Engineer: An aspartate sits among hydrophobic side chains on a helix of our target, the crustacean trafficking protein particle complex subunit 2-like protein.

The target sequence is: MALCVGVISSKNEPLIISCKNKEEELNFQYMLHTSLDFIDGKLSSATKASDARDLYLGLLNSNEDAKIFGYVTNTGVKFMIIISAFDTSIREIDIRAMFRSLHSSYINLASNPFYIPGNAIASKKFIAILDRMVNQSVI

The starting nanobody is: QVQLVETGGGLVQPGGSLRLSCTASGFGVIYHDMTWYRQAPGKQRELVAVITALDDETNYTDSVRGRFTISRDNTKNMVYLQMNSLKPEDTAVYYCNVYGYDSWGQGTQVTVSS

Modelled complex:
Amino acid sequence: MALCVGVISSKNEPLIISCKNKEEELNFQYMLHTSLDFIDGKLSSATKASDARDLYLGLLNSNEDAKIFGYVTNTGVKFMIIISAFDTSIREIDIRAMFRSLHSSYINLASNPFYIPGNAIASKKFIAILDRMVNQSVI
Amino acid sequence: QVQLVETGGGLVQPGGSLRLSCTASGFGVIYHDMTWYRQAPGKQRELVAVITALDDETNYTDSVRGRFTISRDNTKNMVYLQMNSLKPEDTAVYYCNVYGYDSWGQGTQVTVSS
């Protein structure tokens, strides 16, 4: 399972953050925040604007305890997933699948005509998906 | 790398039940849309059941709805198909797969016959 999942607006404002352990929440929020620079660096590539759109950015950063992976939508919304550096059960194919689930759920949320992009996320279904990524048992 | 091994097939009488098992390796079943397909002799492979990634929503083809149940055990990294009220037309080789993946295991034979 993931240690933390973050959804960040196109203006780099946090929309929702879900962490497994409250004791580590500040540390992961800091890691999410500092990883925005790595996303911005990857987005500045001119070839992405003219080539096939791989929304998955891959590994953004790592330390001895954690790895952080990134994904950006065509509208500039950013997803980040933090995995334990010691977790051998989560493969990159799984990380890609988690990002596809987040993106699909976000599209459903954003198709609501009353949702204003950039506003806080209150969708119960979307929140449940994030919580499943950090906890296998929800509710 | 990615492997899926189907077991639990056999011969059963009409109205009987079977539970198929799928052992997955190389990925975590909770993170993917997991599927069961079947292929009867001389027919194309058809989708039978889906369990969606993370939220465990399920869907079924009309001919099995209410009789078959797809589930998974994330701890054992396994997917199941509980088949009840079996009919002769359910006779097929059954395959477990990740949705959209185009590599297939041997499958498991289910035969419903008197």

How do they meet?

Analyst: The structures and binding outcomes here all come from computational prediction, not measurement. Numbering runs sequentially along each chain, without an antibody scheme, and that aspartate is target D94. In the binder's CDR1 loop, H32 and the backbone of G28 hydrogen-bond to it, while Y31 lies against it. In CDR2, binder residues L54 to E57 meet another helical stretch, with salt bridges to target K125 and R132.

Engineer: The first candidate is G28P/D33T. G28 has that backbone bond to target D94, while D33 has no consistent contact. Does the pair make this binder stickier?

Analyst: No, it is predicted to be far less sticky. No reliable binding arrangement emerges. Proline restricts the backbone and lacks an amide hydrogen, which could disrupt the bond to D94, but the two substitutions cannot be separated.

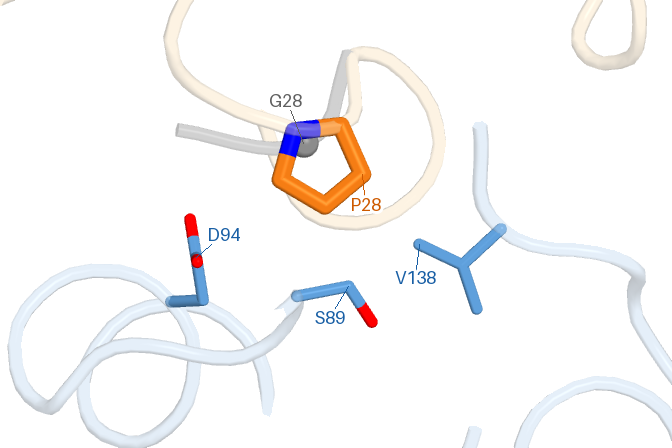
G28P is shown near target S89, D94 and V138, with the old side chain gray, the new one orange and target residues blue. The close-ups each come from a single predicted structure, whose polar contacts are dashed; the text counts only contacts that most of the models share.

Engineer: Binder Y31 hydrogen-bonds to the backbone of target M1 and rests against M1, D94 and M98. Is binding lost with Y31N?

Analyst: Yes, predicted binding declines sharply, and the binder's placement becomes uncertain. Asparagine is probably too small and polar to replace a ring beside those methionines.

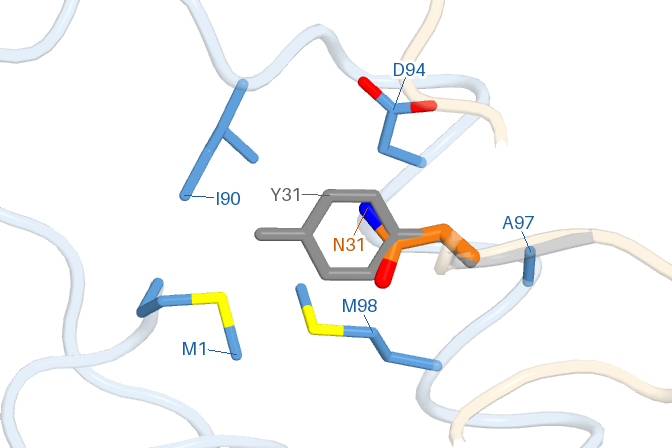
Y31N is laid onto the earlier design's pose, with target M1, I90, D94, A97 and M98.

Engineer: G28 holds target D94 through its backbone alone. Real talk, is G28L bad news for binding?

Analyst: No, good news: predicted binding rises, and this becomes the running best. Leucine keeps the backbone bond and nestles against target S89, I90 and D94, although binder Y31 loses its packing against M1. The added side chain likely covers surface that glycine leaves bare.

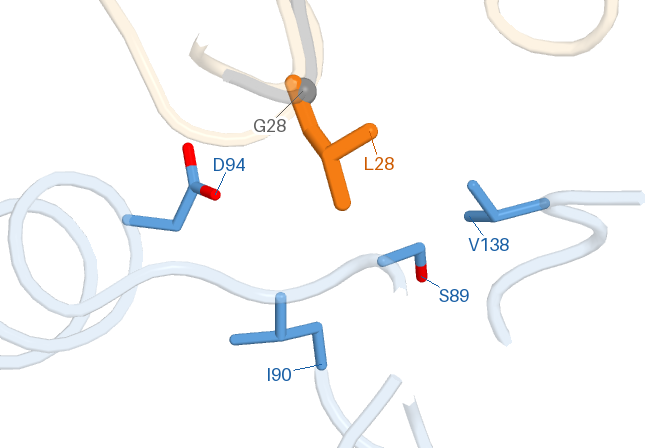
G28L is shown with target S89, I90, D94 and V138.

Engineer: In CDR2, D55 lies against target I129. Is the D55L variant a poorer binder than the running best?

Analyst: No, it is a better binder in the prediction, so D55L joins G28L. Leucine spans target K125, A128 and I129, and binder E57 forms the salt bridge to K125 also seen at the start. A hydrocarbon side chain probably suits alanine, isoleucine and the lysine's nonpolar stem better than a carboxylate does.

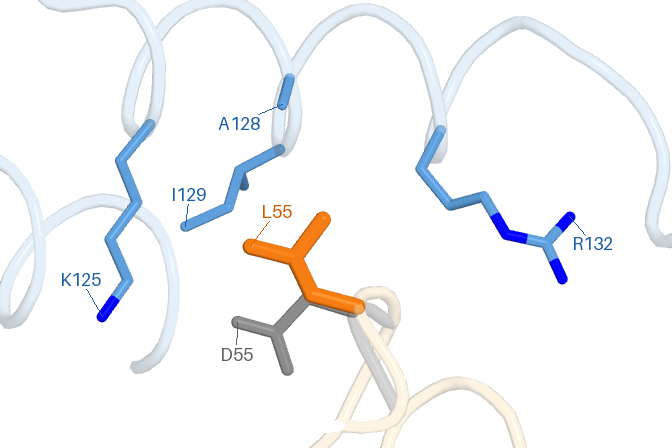
D55L is shown with target K125, A128, I129 and R132.

Engineer: Binder Y31 still bonds to the backbone of target M1 and touches D94 and M98. Is Y31W likely to make the binder stickier?

Analyst: No, it is expected to be less sticky, so tyrosine stays. Tryptophan reaches target M1, D94, M98, M133 and Q136, without the hydrogen bond. Despite that wider reach, the larger ring may fit less comfortably.

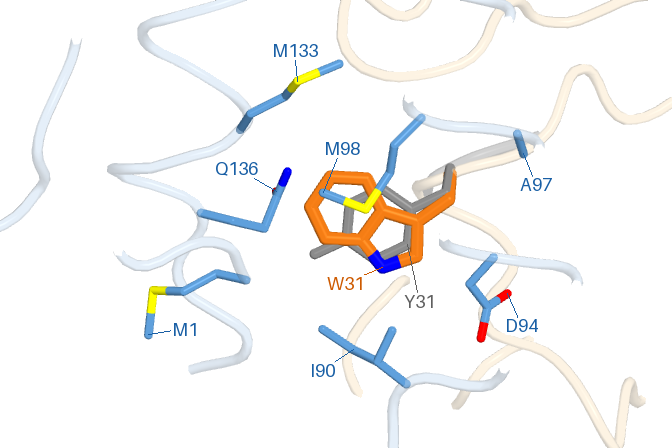
Y31W is shown with target M1, I90, D94, A97, M98, M133 and Q136.

Engineer: Binder L28 covers target S89, I90 and D94, while H32 meets I93 and A97 and hydrogen-bonds to D94. Does L28R/H32L make this binder stickier?

Analyst: No, it is modelled as much less sticky. R28 keeps only the contacts with D94, and L32 only the one with A97, though binder F27 now leans on target I93. Lost packing and the lost histidine bond could both contribute.

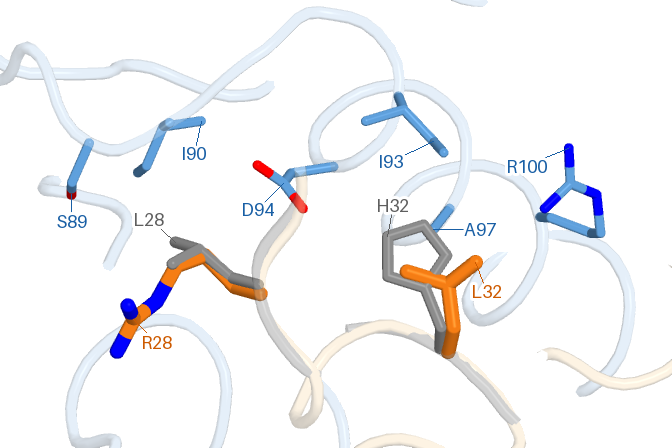
L28R/H32L is shown with target S89, I90, I93, D94, A97 and R100.

Engineer: In the running best, F27 only grazes target I93 and D94. Is binding lost with F27D?

Analyst: Yes, computed binding falls steeply, with no dependable pose. Such light contacts don't explain that. The ring may support the shape of CDR1, or the new negative charge may repel D94.

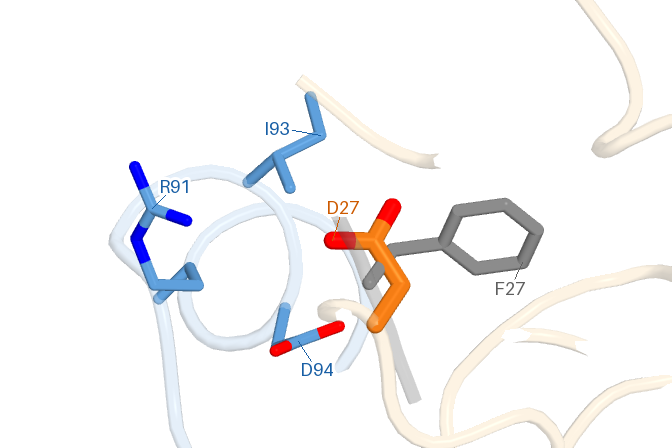
F27D is shown with target R91, I93 and D94.

Engineer: Binder L54 sits against target R132 and M133, and its backbone hydrogen-bonds to R132. Is L54M bad news?

Analyst: Yes, predicted binding suffers. Methionine makes the same contacts, so they offer no explanation. Its more flexible chain may cost more to hold in place than branched leucine.

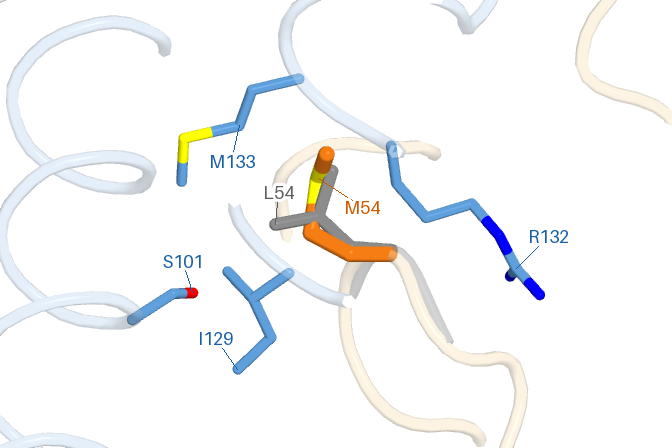
L54M is shown with target S101, I129, R132 and M133.

Engineer: Y31E/L55Y replaces both the ring beside target M1, D94 and M98 and the leucine across K125, A128 and I129. Is this candidate a poorer binder than the running best?

Analyst: Yes, it is predicted to be far poorer, and cannot be placed with confidence. Glutamate removes a ring and brings like charge near target D94, while tyrosine may be too bulky at binder position 55. Either could be responsible.

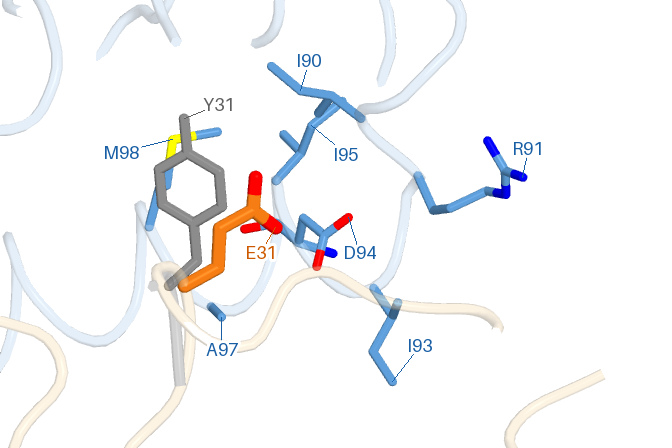
Y31E is laid onto the earlier design's pose, with target I90, R91, I93, D94, I95, A97 and M98.

Engineer: F27Y/Y31R changes that same ring, along with the one skimming target I93 and D94. Is it likely to make the binder stickier?

Analyst: No, it is expected to be far less sticky, again without a trustworthy pose. Losing the aromatic ring at binder position 31 is a plausible cause, but the added hydroxyl at 27 may matter too.

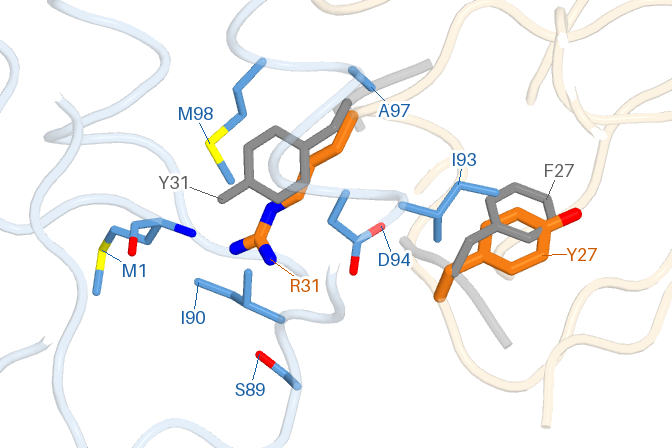
F27Y/Y31R is shown with target M1, S89, I90, I93, D94, A97 and M98.

Engineer: Binder I30 just brushes target R132. Does I30V make this binder stickier?

Analyst: No, it is predicted to be about equally sticky, and the running best keeps isoleucine. Valine makes only glancing contact with target Q136. This position seems peripheral enough to spare a carbon.

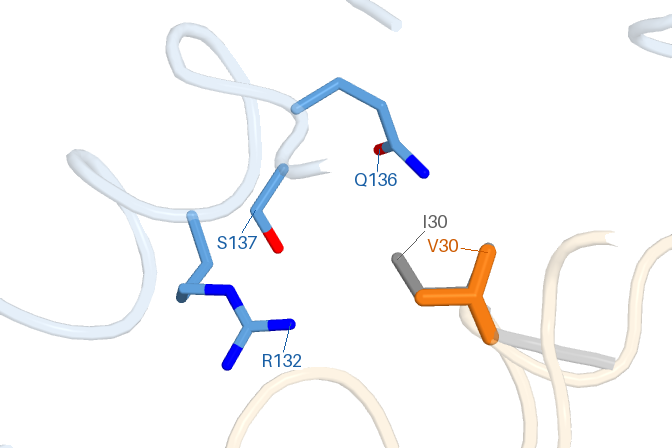
I30V is shown with target R132, Q136 and S137.

Engineer: Binder L28 covers target S89, I90 and D94, and L55 covers K125, A128 and I129. Is binding lost with L28N/L55D?

Analyst: Yes, modelled binding declines greatly. N28 keeps the backbone bond and adds hydrogen bonds to target D94 and the S89 backbone, but leaves I90. D55 reaches only target I129, which binder L54 now touches too. The extra polar bonds apparently cannot make up for losing both leucines, though each substitution's share is unknown.

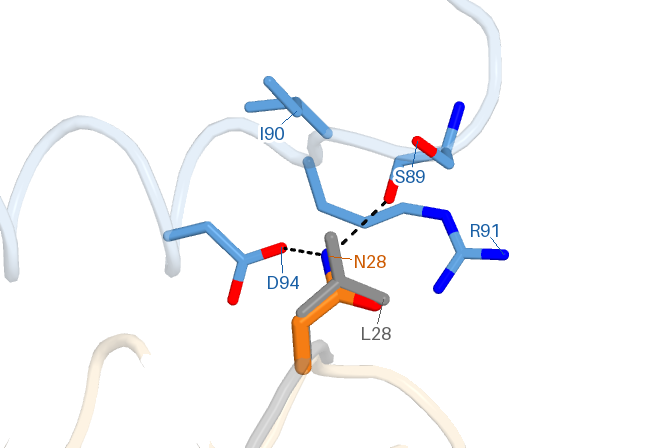
L28N is shown with target S89, I90, R91 and D94.

Engineer: Binder Y31 bonds to the backbone of target M1 and lies against D94 and M98, while Y99 in CDR3 has no stable contact. Is Y31F/Y99E bad news for binding?

Analyst: No, good news: predicted binding rises, and both substitutions enter the running best. F31 gives up the hydrogen bond and fits against target M1, I90, D94 and M98, while binder F27 settles onto I93. E99 only just reaches target R100. Better ring packing or attraction between those opposite charges could help, but this candidate alone cannot distinguish them.

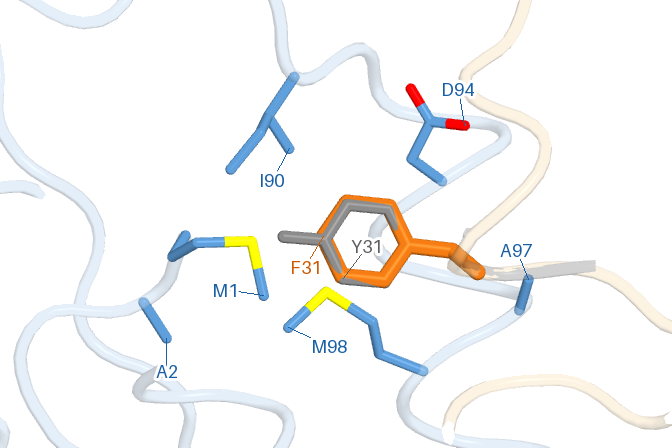
Y31F is shown with target M1, A2, I90, D94, A97 and M98.

Engineer: Binder F27 now rests on target I93. Is the F27K variant a poorer binder than the running best?

Analyst: Yes, a much poorer one in the prediction. Lysine forms a salt bridge with target D87 and a hydrogen bond to S89, but the binder shifts. Its L28 loses S89 and the backbone bond to D94, its F31 trades I90 for R132 and M133, and its L54 picks up S101. The new polar contacts seem to come at the cost of a better seat for CDR1.

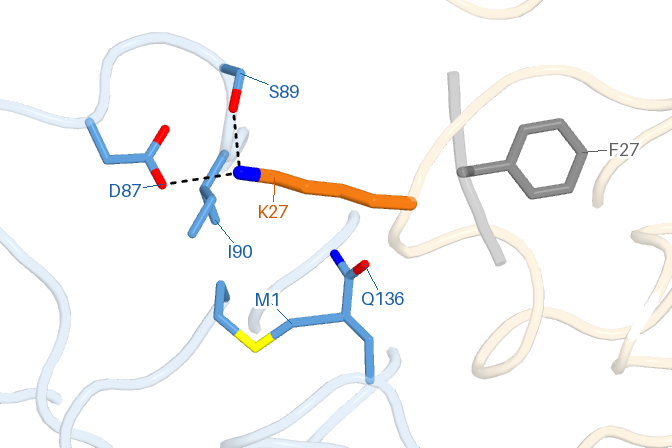
F27K is shown with the old binder laid onto the new pose, beside target M1, D87, S89, I90 and Q136.

Engineer: Binder F31 contacts target M1, I90, D94 and M98. Is F31Y likely to make the binder stickier?

Analyst: No, predicted binding is about unchanged, so phenylalanine stays. Tyrosine restores the bond to the M1 backbone and touches I90, D94 and M98, while binder I30 meets target R132. Since either ring serves with E99 present, the earlier gain probably owes more to Y99E, although its faint contact leaves the mechanism unclear.

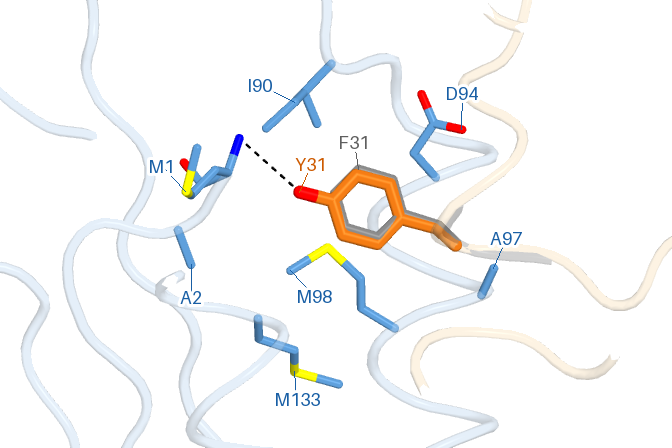
F31Y is shown with target M1, A2, I90, D94, A97, M98 and M133.

Engineer: Which design comes out best overall?

Analyst: The one carrying G28L/Y31F/D55L/Y99E. It is predicted to bind far better than the start, with a confidently modelled interface.

Its sequence is: QVQLVETGGGLVQPGGSLRLSCTASGFLVIFHDMTWYRQAPGKQRELVAVITALLDETNYTDSVRGRFTISRDNTKNMVYLQMNSLKPEDTAVYYCNVEGYDSWGQGTQVTVSS

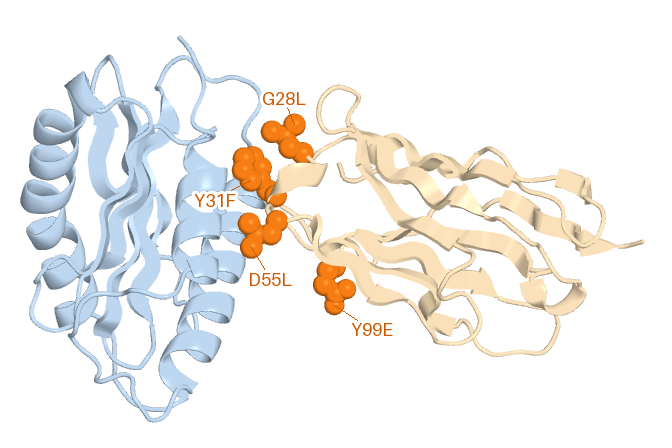
The whole final complex is shown with the target pale blue, the binder pale orange and the side chains that differ from the start as orange spheres.

Engineer: What does this target want from a binder?

Analyst: The predictions favor hydrophobic packing around a hydrogen-bonded target D94. In CDR1, that means phenylalanine at 27 against target I93, leucine at 28 over S89 and I90 with its backbone bonded to D94, and phenylalanine or tyrosine at 31 beside M98. Binder H32 also bonds to D94, though its contribution is never isolated.

In CDR2, they favor leucine at 54 against target R132 and M133, and leucine at 55 across K125, A128 and I129, with binder E57 pairing with K125. In CDR3, Y101 touches target I93, and glutamate at 99 appears useful near R100.

They argue against charge at binder position 27, asparagine or tryptophan at 31, methionine at 54 and aspartate at 55. Charged residues at 31 and proline or polar residues at 28 also fare badly, though only in paired substitutions. Above all, the predictions favor keeping well-fitted nonpolar side chains over trading them for extra hydrogen bonds or salt bridges.